A tyrosine on a surface loop, flanked by a glycine and a leucine, sits at the heart of this site on a GH18 domain-containing protein from Eubacteriales. The binder is a nanobody.

Target: MAEKLQNETILVNGYAYPSIAPETLDAWLPSLTFLSAFSYGFTEDGQIIDLQDENLRLPAREAGVQSLLVLTPLDRQGVFNNQLVKALLENIPAQEQLIENLLQIVRVKGFFGVDFDFEFVYAENRDAYTDLVRRARERLNAAGYLVTVALAPKTSADQPGLLYQGHDYGGMGQAANFALLMTYEWGYT

Starting nanobody: EVQLVESGGGLVQAGGSLRLSCAASGSLSNIRTIGWYRQAPGKQRVVVASIIVNLVTYYSNSVKGRFTISRDNAKNTVYLQMNSLKPEDTAVYYCWLLMRSGEEYWGQGTQVTVSS

In silico complex, binder last:
């Protein structure tokens, strides 16, 4: 199959759990630029919590679709953990370890990059999150891999702590290679 | 089975320009990244510039604004335009190709020497 990335006009990303039905995945793969394996977690000291996702990565490769490693604050108990985000963002050595571990796993598993998907970040950690993504991009780009970031569209005032008005979009757009707006989710069926 | 052949190296005065070319041949359908590394005398081989998944250009900080990477897909050739050359740019420049599998291919290298 020809490389979809040559067409650079529209990039289509799909998030999938490894539990996706194979026939559903096969039906959608021809329409994707990226298949994002949801999801990997991390520890406070920067270790990666692995995902068994061969049933995503192998079909994607056969279809000519690039796979992304989705990094979320999924903890060892399998729960999304806002305190884990805060702990990581306030610990530079852990962030450096995380970046190096991400590079190793993208190489081993054949991902073309990492998607950062920290859906909740305290306001006081916003700049630290942008800086983490920027440093990850610099490191992964130097090795030939990409970094994307998942951003929620601006919504009501009920979500002011996740994204900061205008500035957060601007800073994160410079920090990552691409921003992915969370307008396309599937993989439950 | 990928072959990379560099050309365009040579001796140039500081402030001058050179254009490196890298012709790729063989099984090219699964390229992730193509670009240039350099190795100065007594130093490690380091990335200079690359085109990642045909979407993103990357430049090391030491060459930003002076070097430009470009690609001619019809000829399977990647170029490095090197302007405002400095003595510290003196190195062997290697064409580098990273396959989707993670496999790397290297050219034999071309010497660039920048003198006054």
């Amino acid at each position: 199959m020809a490389e979809k990335l040559q067409n650079e006009t529209i990039l289509v990303n799909g998030y999938a759990y490894p539990s996706i039905a194979p026939e559903t995945l096969d039906a959608w793969l021809p329409s994707l630029t990226f298949l994002s394996a949801f999801s990997y977690g991390f520890t406070e000291d920067g270790q990666i919590i692995d995902l068994q996702d061969e049933n995503l990565r192998l079909p994607a490769r056969e279809a000519g679709v690039q796979s992304l490693l989705v990094l979320t604050p999924l903890d060892r108990q399998g729960v999304f953990n806002n305190q884990l985000v805060k702990a990581l963002l306030e610990n530079i050595p852990a962030q450096e370890q995380l970046i190096e571990n991400l590079l190793q796993i993208v190489r081993v598993k054949g991902f073309f990059g990492v998607d950062f998907d920290f859906e909740f970040v305290y306001a006081e950690n916003r700049d630290a999150y942008t800086d983490l993504v920027r440093r990850a991009r610099e490191r992964l780009n130097a090795a030939g891999y990409l970094v994307t970031v998942a951003l929620a569209p601006k919504t009501s005032a009920d979500q002011p702590g996740l994204l900061y008005q205008g500035h957060d979009y601007g800073g994160m757009g410079q920090a990552a290679n691409f921003a992915l707006l969370m307008t396309y989710e599937w993989g439950y069926t | 089975e990928v072959q990379l052949v560099e050309s365009g190296g040579g001796l140039v005065q500081a402030g001058g320009s050179l254009r490196l070319s890298c012709a790729a041949s063989g099984s090219l359908s699964n390229i992730r990244t193509i670009g240039w590394y350099r190795q100065a005398p007594g130093k490690q081989r380091v990335v200079v510039a690359s085109i990642i998944v045909n979407l993103v250009t990357y430049y090391s900080n030491s060459v930003k604004g002076r070097f430009t990477i470009s690609r001619d897909n019809a000829k399977n050739t990647v170029y490095l335009q090197m302007n405002s050359l400095k003595p510290e740019d003196t190195a062997v420049y290697y064409c580098w190709l990273l396959m989707r599998s993670g496999e790397e291919y290297w050219g034999q290298g071309t010497q660039v020497t920048v003198s006054s």

Structures and binding outcomes alike are computed by a predictive model, not measured. Numbering runs sequentially along each chain and follows no antibody scheme.

At the start, the binder's Ile52 lies against that loop, touching target Gly144, Tyr145 and Leu146. Each variant is compared with the working design, the best so far, and its changes are dropped unless it improves on it.

With T33D and Y58R, the model finds binding far less likely. In CDR1, Thr33 hydrogen-bonds to the backbone of target Gly144, while Tyr58 of CDR2 rests on target Asn141 and Ala142. Charges may suit these neutral partners poorly, but the variant has no reliable placement from which to judge.

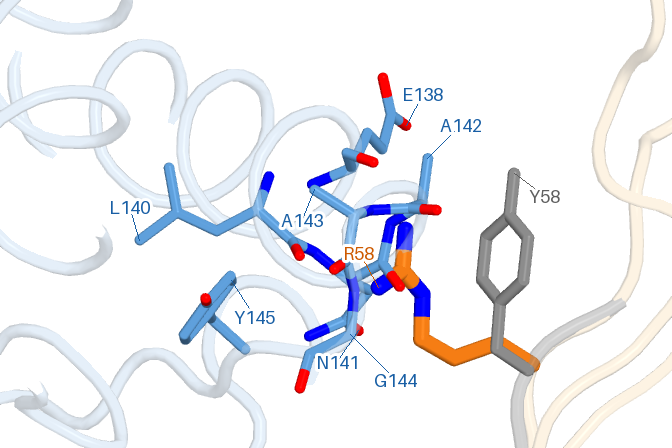
Y58R overlaid on the earlier pose near target Glu138, Asn141 and Ala142, with the old side chain gray, the new one orange and the target blue. These views use one predicted model apiece and draw its polar contacts as dashes; the text counts only contacts that most of the models share.

L55G and Y58F together make predicted binding much less likely. Glycine removes the CDR2 side chain that meets target Leu5 and Phe178, and phenylalanine lacks the hydroxyl of binder Tyr58. No convincing complex forms, and either loss could be responsible.

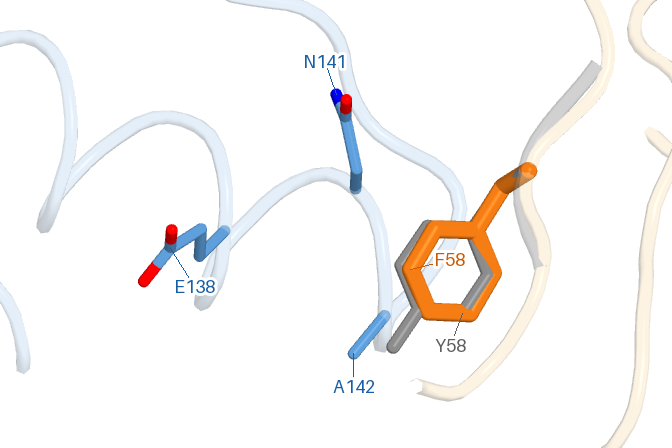
Y58F overlaid on the earlier pose beside target Glu138, Asn141 and Ala142.

A variant carrying R32K, S50R and Y58W is far less likely to bind, by the model. Binder Arg32 hydrogen-bonds to the backbone of target Gly110 and Phe111, a bridge lysine may not reproduce. The other changes add bulk near target Asn141, but an uncertain pose leaves the cause open.

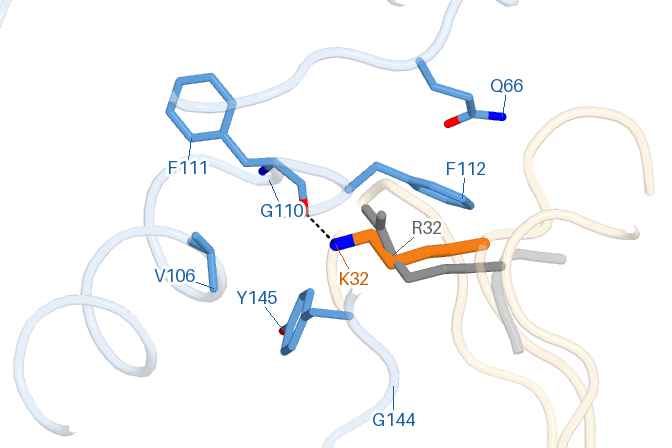
R32K near target Gly110, Phe111 and Tyr145.

Combining I52T, Y58V and L98V leaves modelled binding much less likely. All three side chains shrink, including Leu98 of CDR3, which covers target Gly144 and Tyr145. The nanobody finds no dependable position, plausibly because too much nonpolar surface is gone.

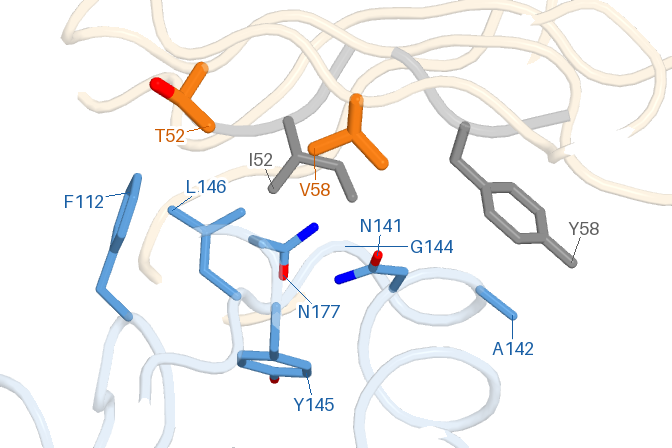
I52T and Y58V with target Asn141, Ala142 and Tyr145.

With T33A, N54D and T57I, the model finds binding more likely, and this becomes the working design. Binder Ala33 gives up the hydrogen bond to target Gly144, Asp54 loses a faint touch on target Leu5, and binder position 57 has no stable partner before or after. Some packing elsewhere also disappears, so the contacts do not explain the gain.

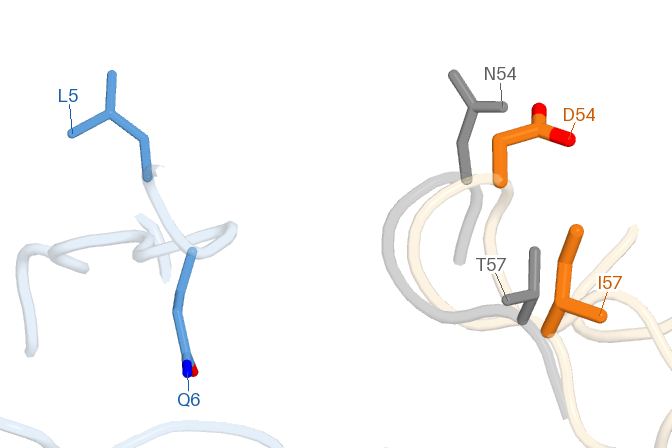
T57I and N54D with target Leu5 and Gln6.

A33L, S50Q, I52R and Y58F yield a variant predicted to be far less likely to bind. It cannot be placed with confidence. Arginine replaces an isoleucine fitted against target Asn141, Gly144 and Leu146, while binder positions 33 and 50 grow nearby, so crowding is one possible cause.

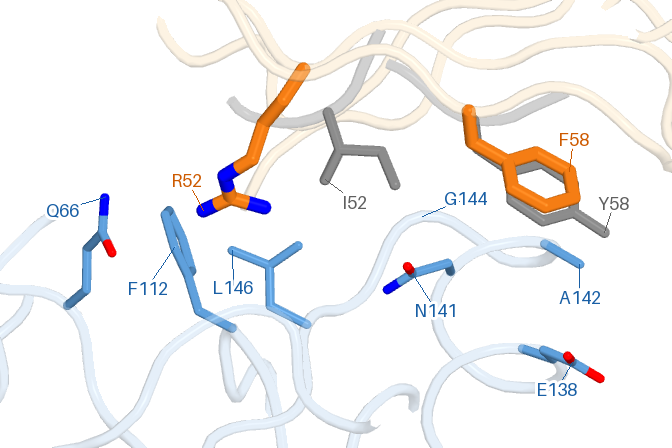
I52R and Y58F overlaid on the earlier pose near target Asn141, Ala142 and Leu146.

R32Q with E103V makes binding far more likely by the model, and both changes are kept. Where Arg32 bonds to the backbone of target Gly110 and Phe111, Gln32 bonds to that of Phe112 and Gly144 and lies against Phe112 and Tyr145. Binder Ile52 regains target Tyr145, and Leu55 reaches target Phe34. A shorter, neutral amide may suit this aromatic patch better. Binder position 103 makes no lasting contact either way, though removing its charge could contribute.

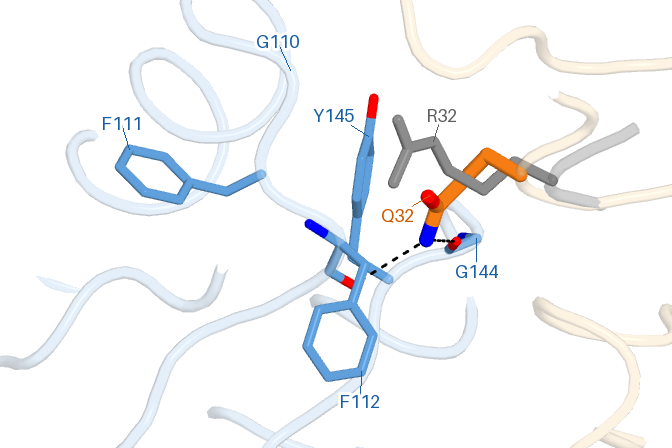
R32Q among target Gly110, Phe112, Gly144 and Tyr145.

After I52V and R100I, predicted binding is much less likely. Valine retains target Gly144 and Tyr145 but loses Asn141 and Leu146, suggesting that isoleucine's extra carbon provides useful reach. In CDR3, Ile100 only grazes target Gln66 and Gly110, whereas arginine rests against Gly110, so both changes may carry a cost.

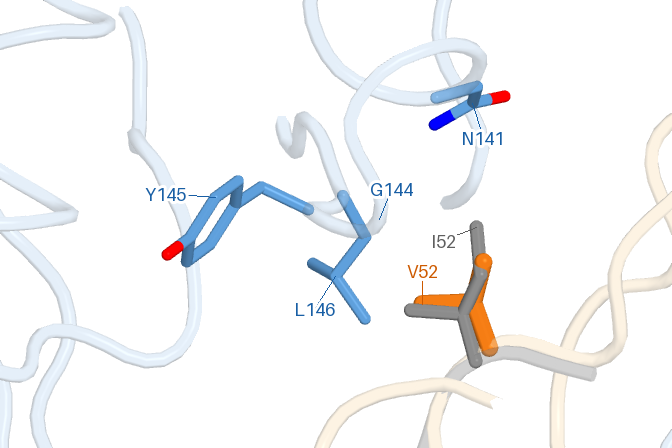
I52V with target Asn141, Gly144, Tyr145 and Leu146.

The set L55G, V56Y, Y58E and G102L is far less likely to bind in the model. No trustworthy pose emerges. The changes disturb the binder's cover over target Phe34, Leu146 and Phe178, and put an acid where Tyr58 hydrogen-bonds to target Glu138, which could cause repulsion.

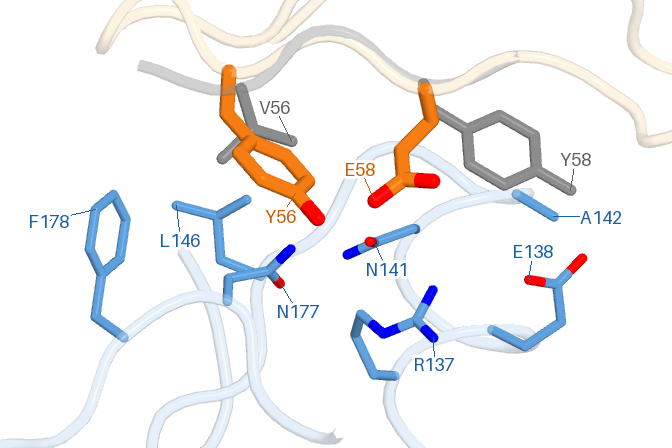
Y58E and V56Y overlaid on the earlier pose near target Glu138, Leu146 and Phe178.

For V56N, S101N and G102A, the model rates binding much less likely. Binder Asn56 hydrogen-bonds to target Asn141 and Asn177 but abandons valine's packing against Leu146, Asn177 and Phe178. In CDR3, Ala102 settles against target Arg107 as Asn101 loses touch with it. The new polar bonds appear not to repay the lost hydrophobic contact.

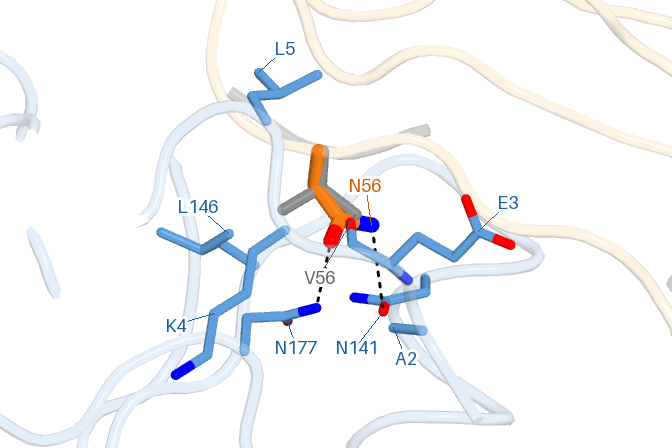
V56N beside target Asn141, Leu146 and Asn177.

Pairing V56Q with W96F makes modelled binding far less likely. Binder Gln56 bonds to target Asn177 but leaves Leu146 and Phe178, while the smaller ring at binder position 96 no longer reaches target Ala143. Here too, lost nonpolar packing is a reasonable explanation.

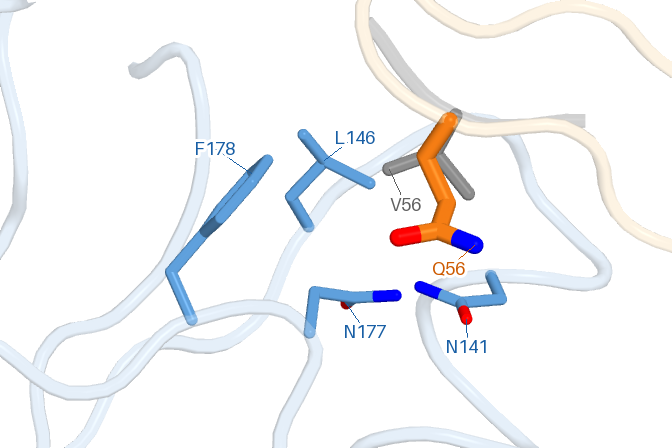
V56Q beside target Leu146, Asn177 and Phe178.

With S50Q and Y58F, the nanobody is predicted to be much less likely to bind. Its Ser50 only brushes target Asn141, whereas Gln50 bonds to the backbone of Asn141, Ala142 and Gly144. Binder Phe58 stays on target Asn141 and Ala142 but loses Glu138, hydrogen bond included. Either that loss or the cost of burying glutamine might outweigh the added bonds.

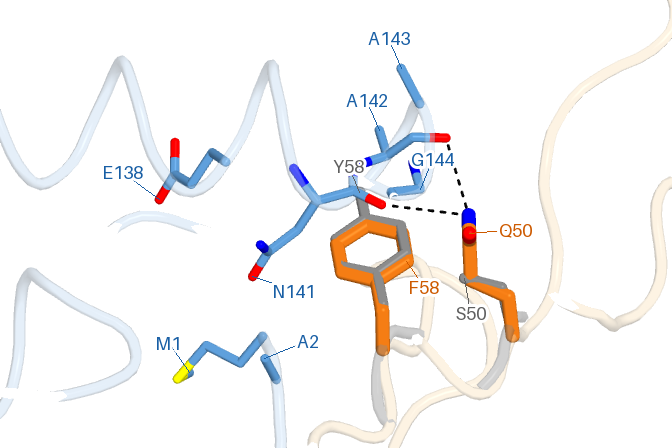
Y58F and S50Q with target Glu138, Asn141, Ala142 and Gly144.

L28V, V53G, G102Q and E104D make binding more likely by the model, and all four enter the working design. Binder Gly102 scarcely meets the target, but Gln102 lies against target Arg107, Gly110 and Tyr145 and hydrogen-bonds to that tyrosine. This may offset the packing lost at binder position 53 and the lost bond from Gln32 to target Phe112. Binder Val28 and Asp104 have no steady partners, yet no single change can be credited.

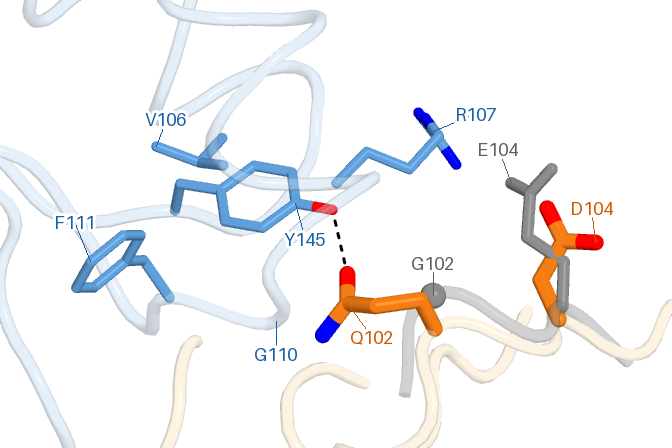
G102Q and E104D near target Arg107, Gly110 and Tyr145.

Introducing A33R, Y58N, L98V and R100L leaves predicted binding far less likely. The pose becomes uncertain. Arginine may be too large beside target Gly144, and the other changes shorten side chains that rest on target Asn141, Ala142, Tyr145 and Gln66.

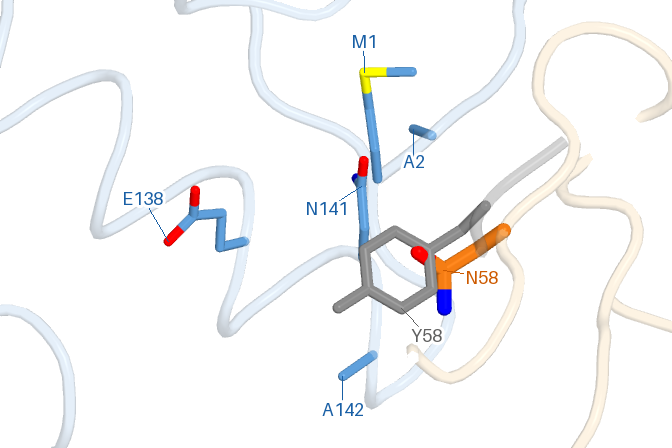
Y58N with target Glu138, Asn141 and Ala142.

The variant with L55K and V56I is less likely to bind, according to the model. Binder Leu55 sits among target Phe34, Phe112 and Phe178, whereas lysine merely skims Gln6, Glu8 and Thr9, as might be expected of a charge avoiding aromatic surface. Binder Ile56 keeps target Phe178 but loses Leu146 and Asn177.

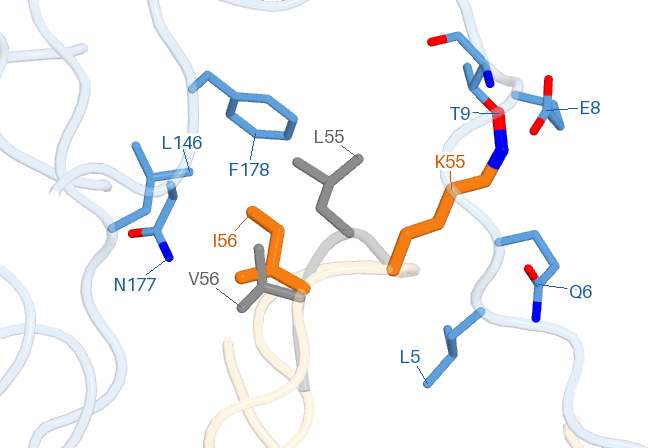
L55K and V56I with target Gln6, Glu8, Leu146 and Phe178.

V56R and W96L make binding much less likely in the model. Binder Arg56 keeps valine's partners and adds a bond to the backbone of target Asn177, but Leu96 loses target Ala143 and Ile52 loses target Phe112. The penalty may come from that lost packing or from placing a charge on hydrophobic surface.

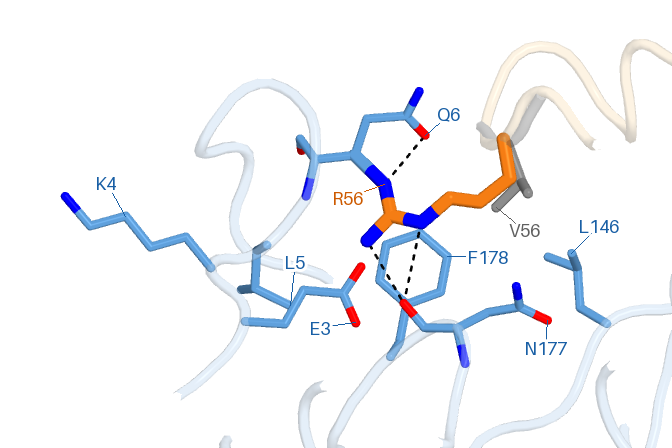
V56R near target Leu146, Asn177 and Phe178.

The best design overall carries L28V, R32Q, T33A, V53G, N54D, T57I, G102Q, E103V and E104D. By the model, it is far more likely to bind than the starting nanobody, and its interface is confidently predicted.

Final nanobody: EVQLVESGGGLVQAGGSLRLSCAASGSVSNIQAIGWYRQAPGKQRVVVASIIGDLVIYYSNSVKGRFTISRDNAKNTVYLQMNSLKPEDTAVYYCWLLMRSQVDYWGQGTQVTVSS

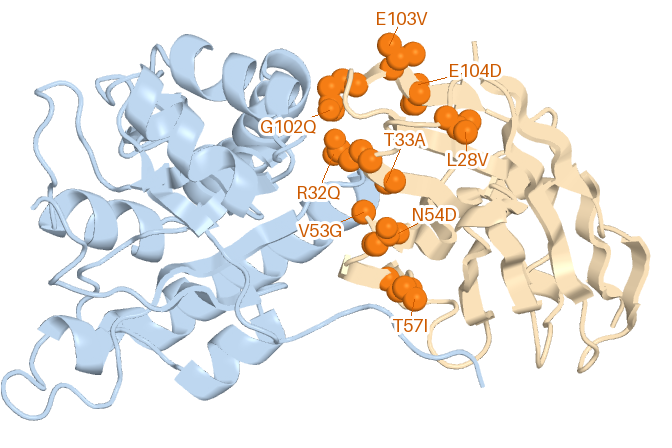
The final complex, with the target pale blue, the binder pale orange and side chains that differ from the start as orange spheres.

Against this target, the predictions favor a hydrophobic CDR2 supported by neutral amides in the other loops. The binder's aliphatic Ile52, Leu55 and Val56 cover the patch formed by target Phe34, Phe112, Leu146 and Phe178. Its Tyr58 and Trp96 lay large rings against target residues 141 to 143, where framework Val47 adds packing and Tyr37 a backbone hydrogen bond. Around target Tyr145, the favored arrangement is binder Leu98 with glutamines at 32 and 102 that both pack and hydrogen-bond, while Arg100 meets target Gln66.

The predictions disfavor polar or charged replacements at binder positions 52, 55 and 56, bulk at 33 and 50, smaller residues at 96, and replacement of Tyr58, although each was tested only alongside other changes. An added hydrogen bond appears most useful when the hydrophobic core of the interface stays intact.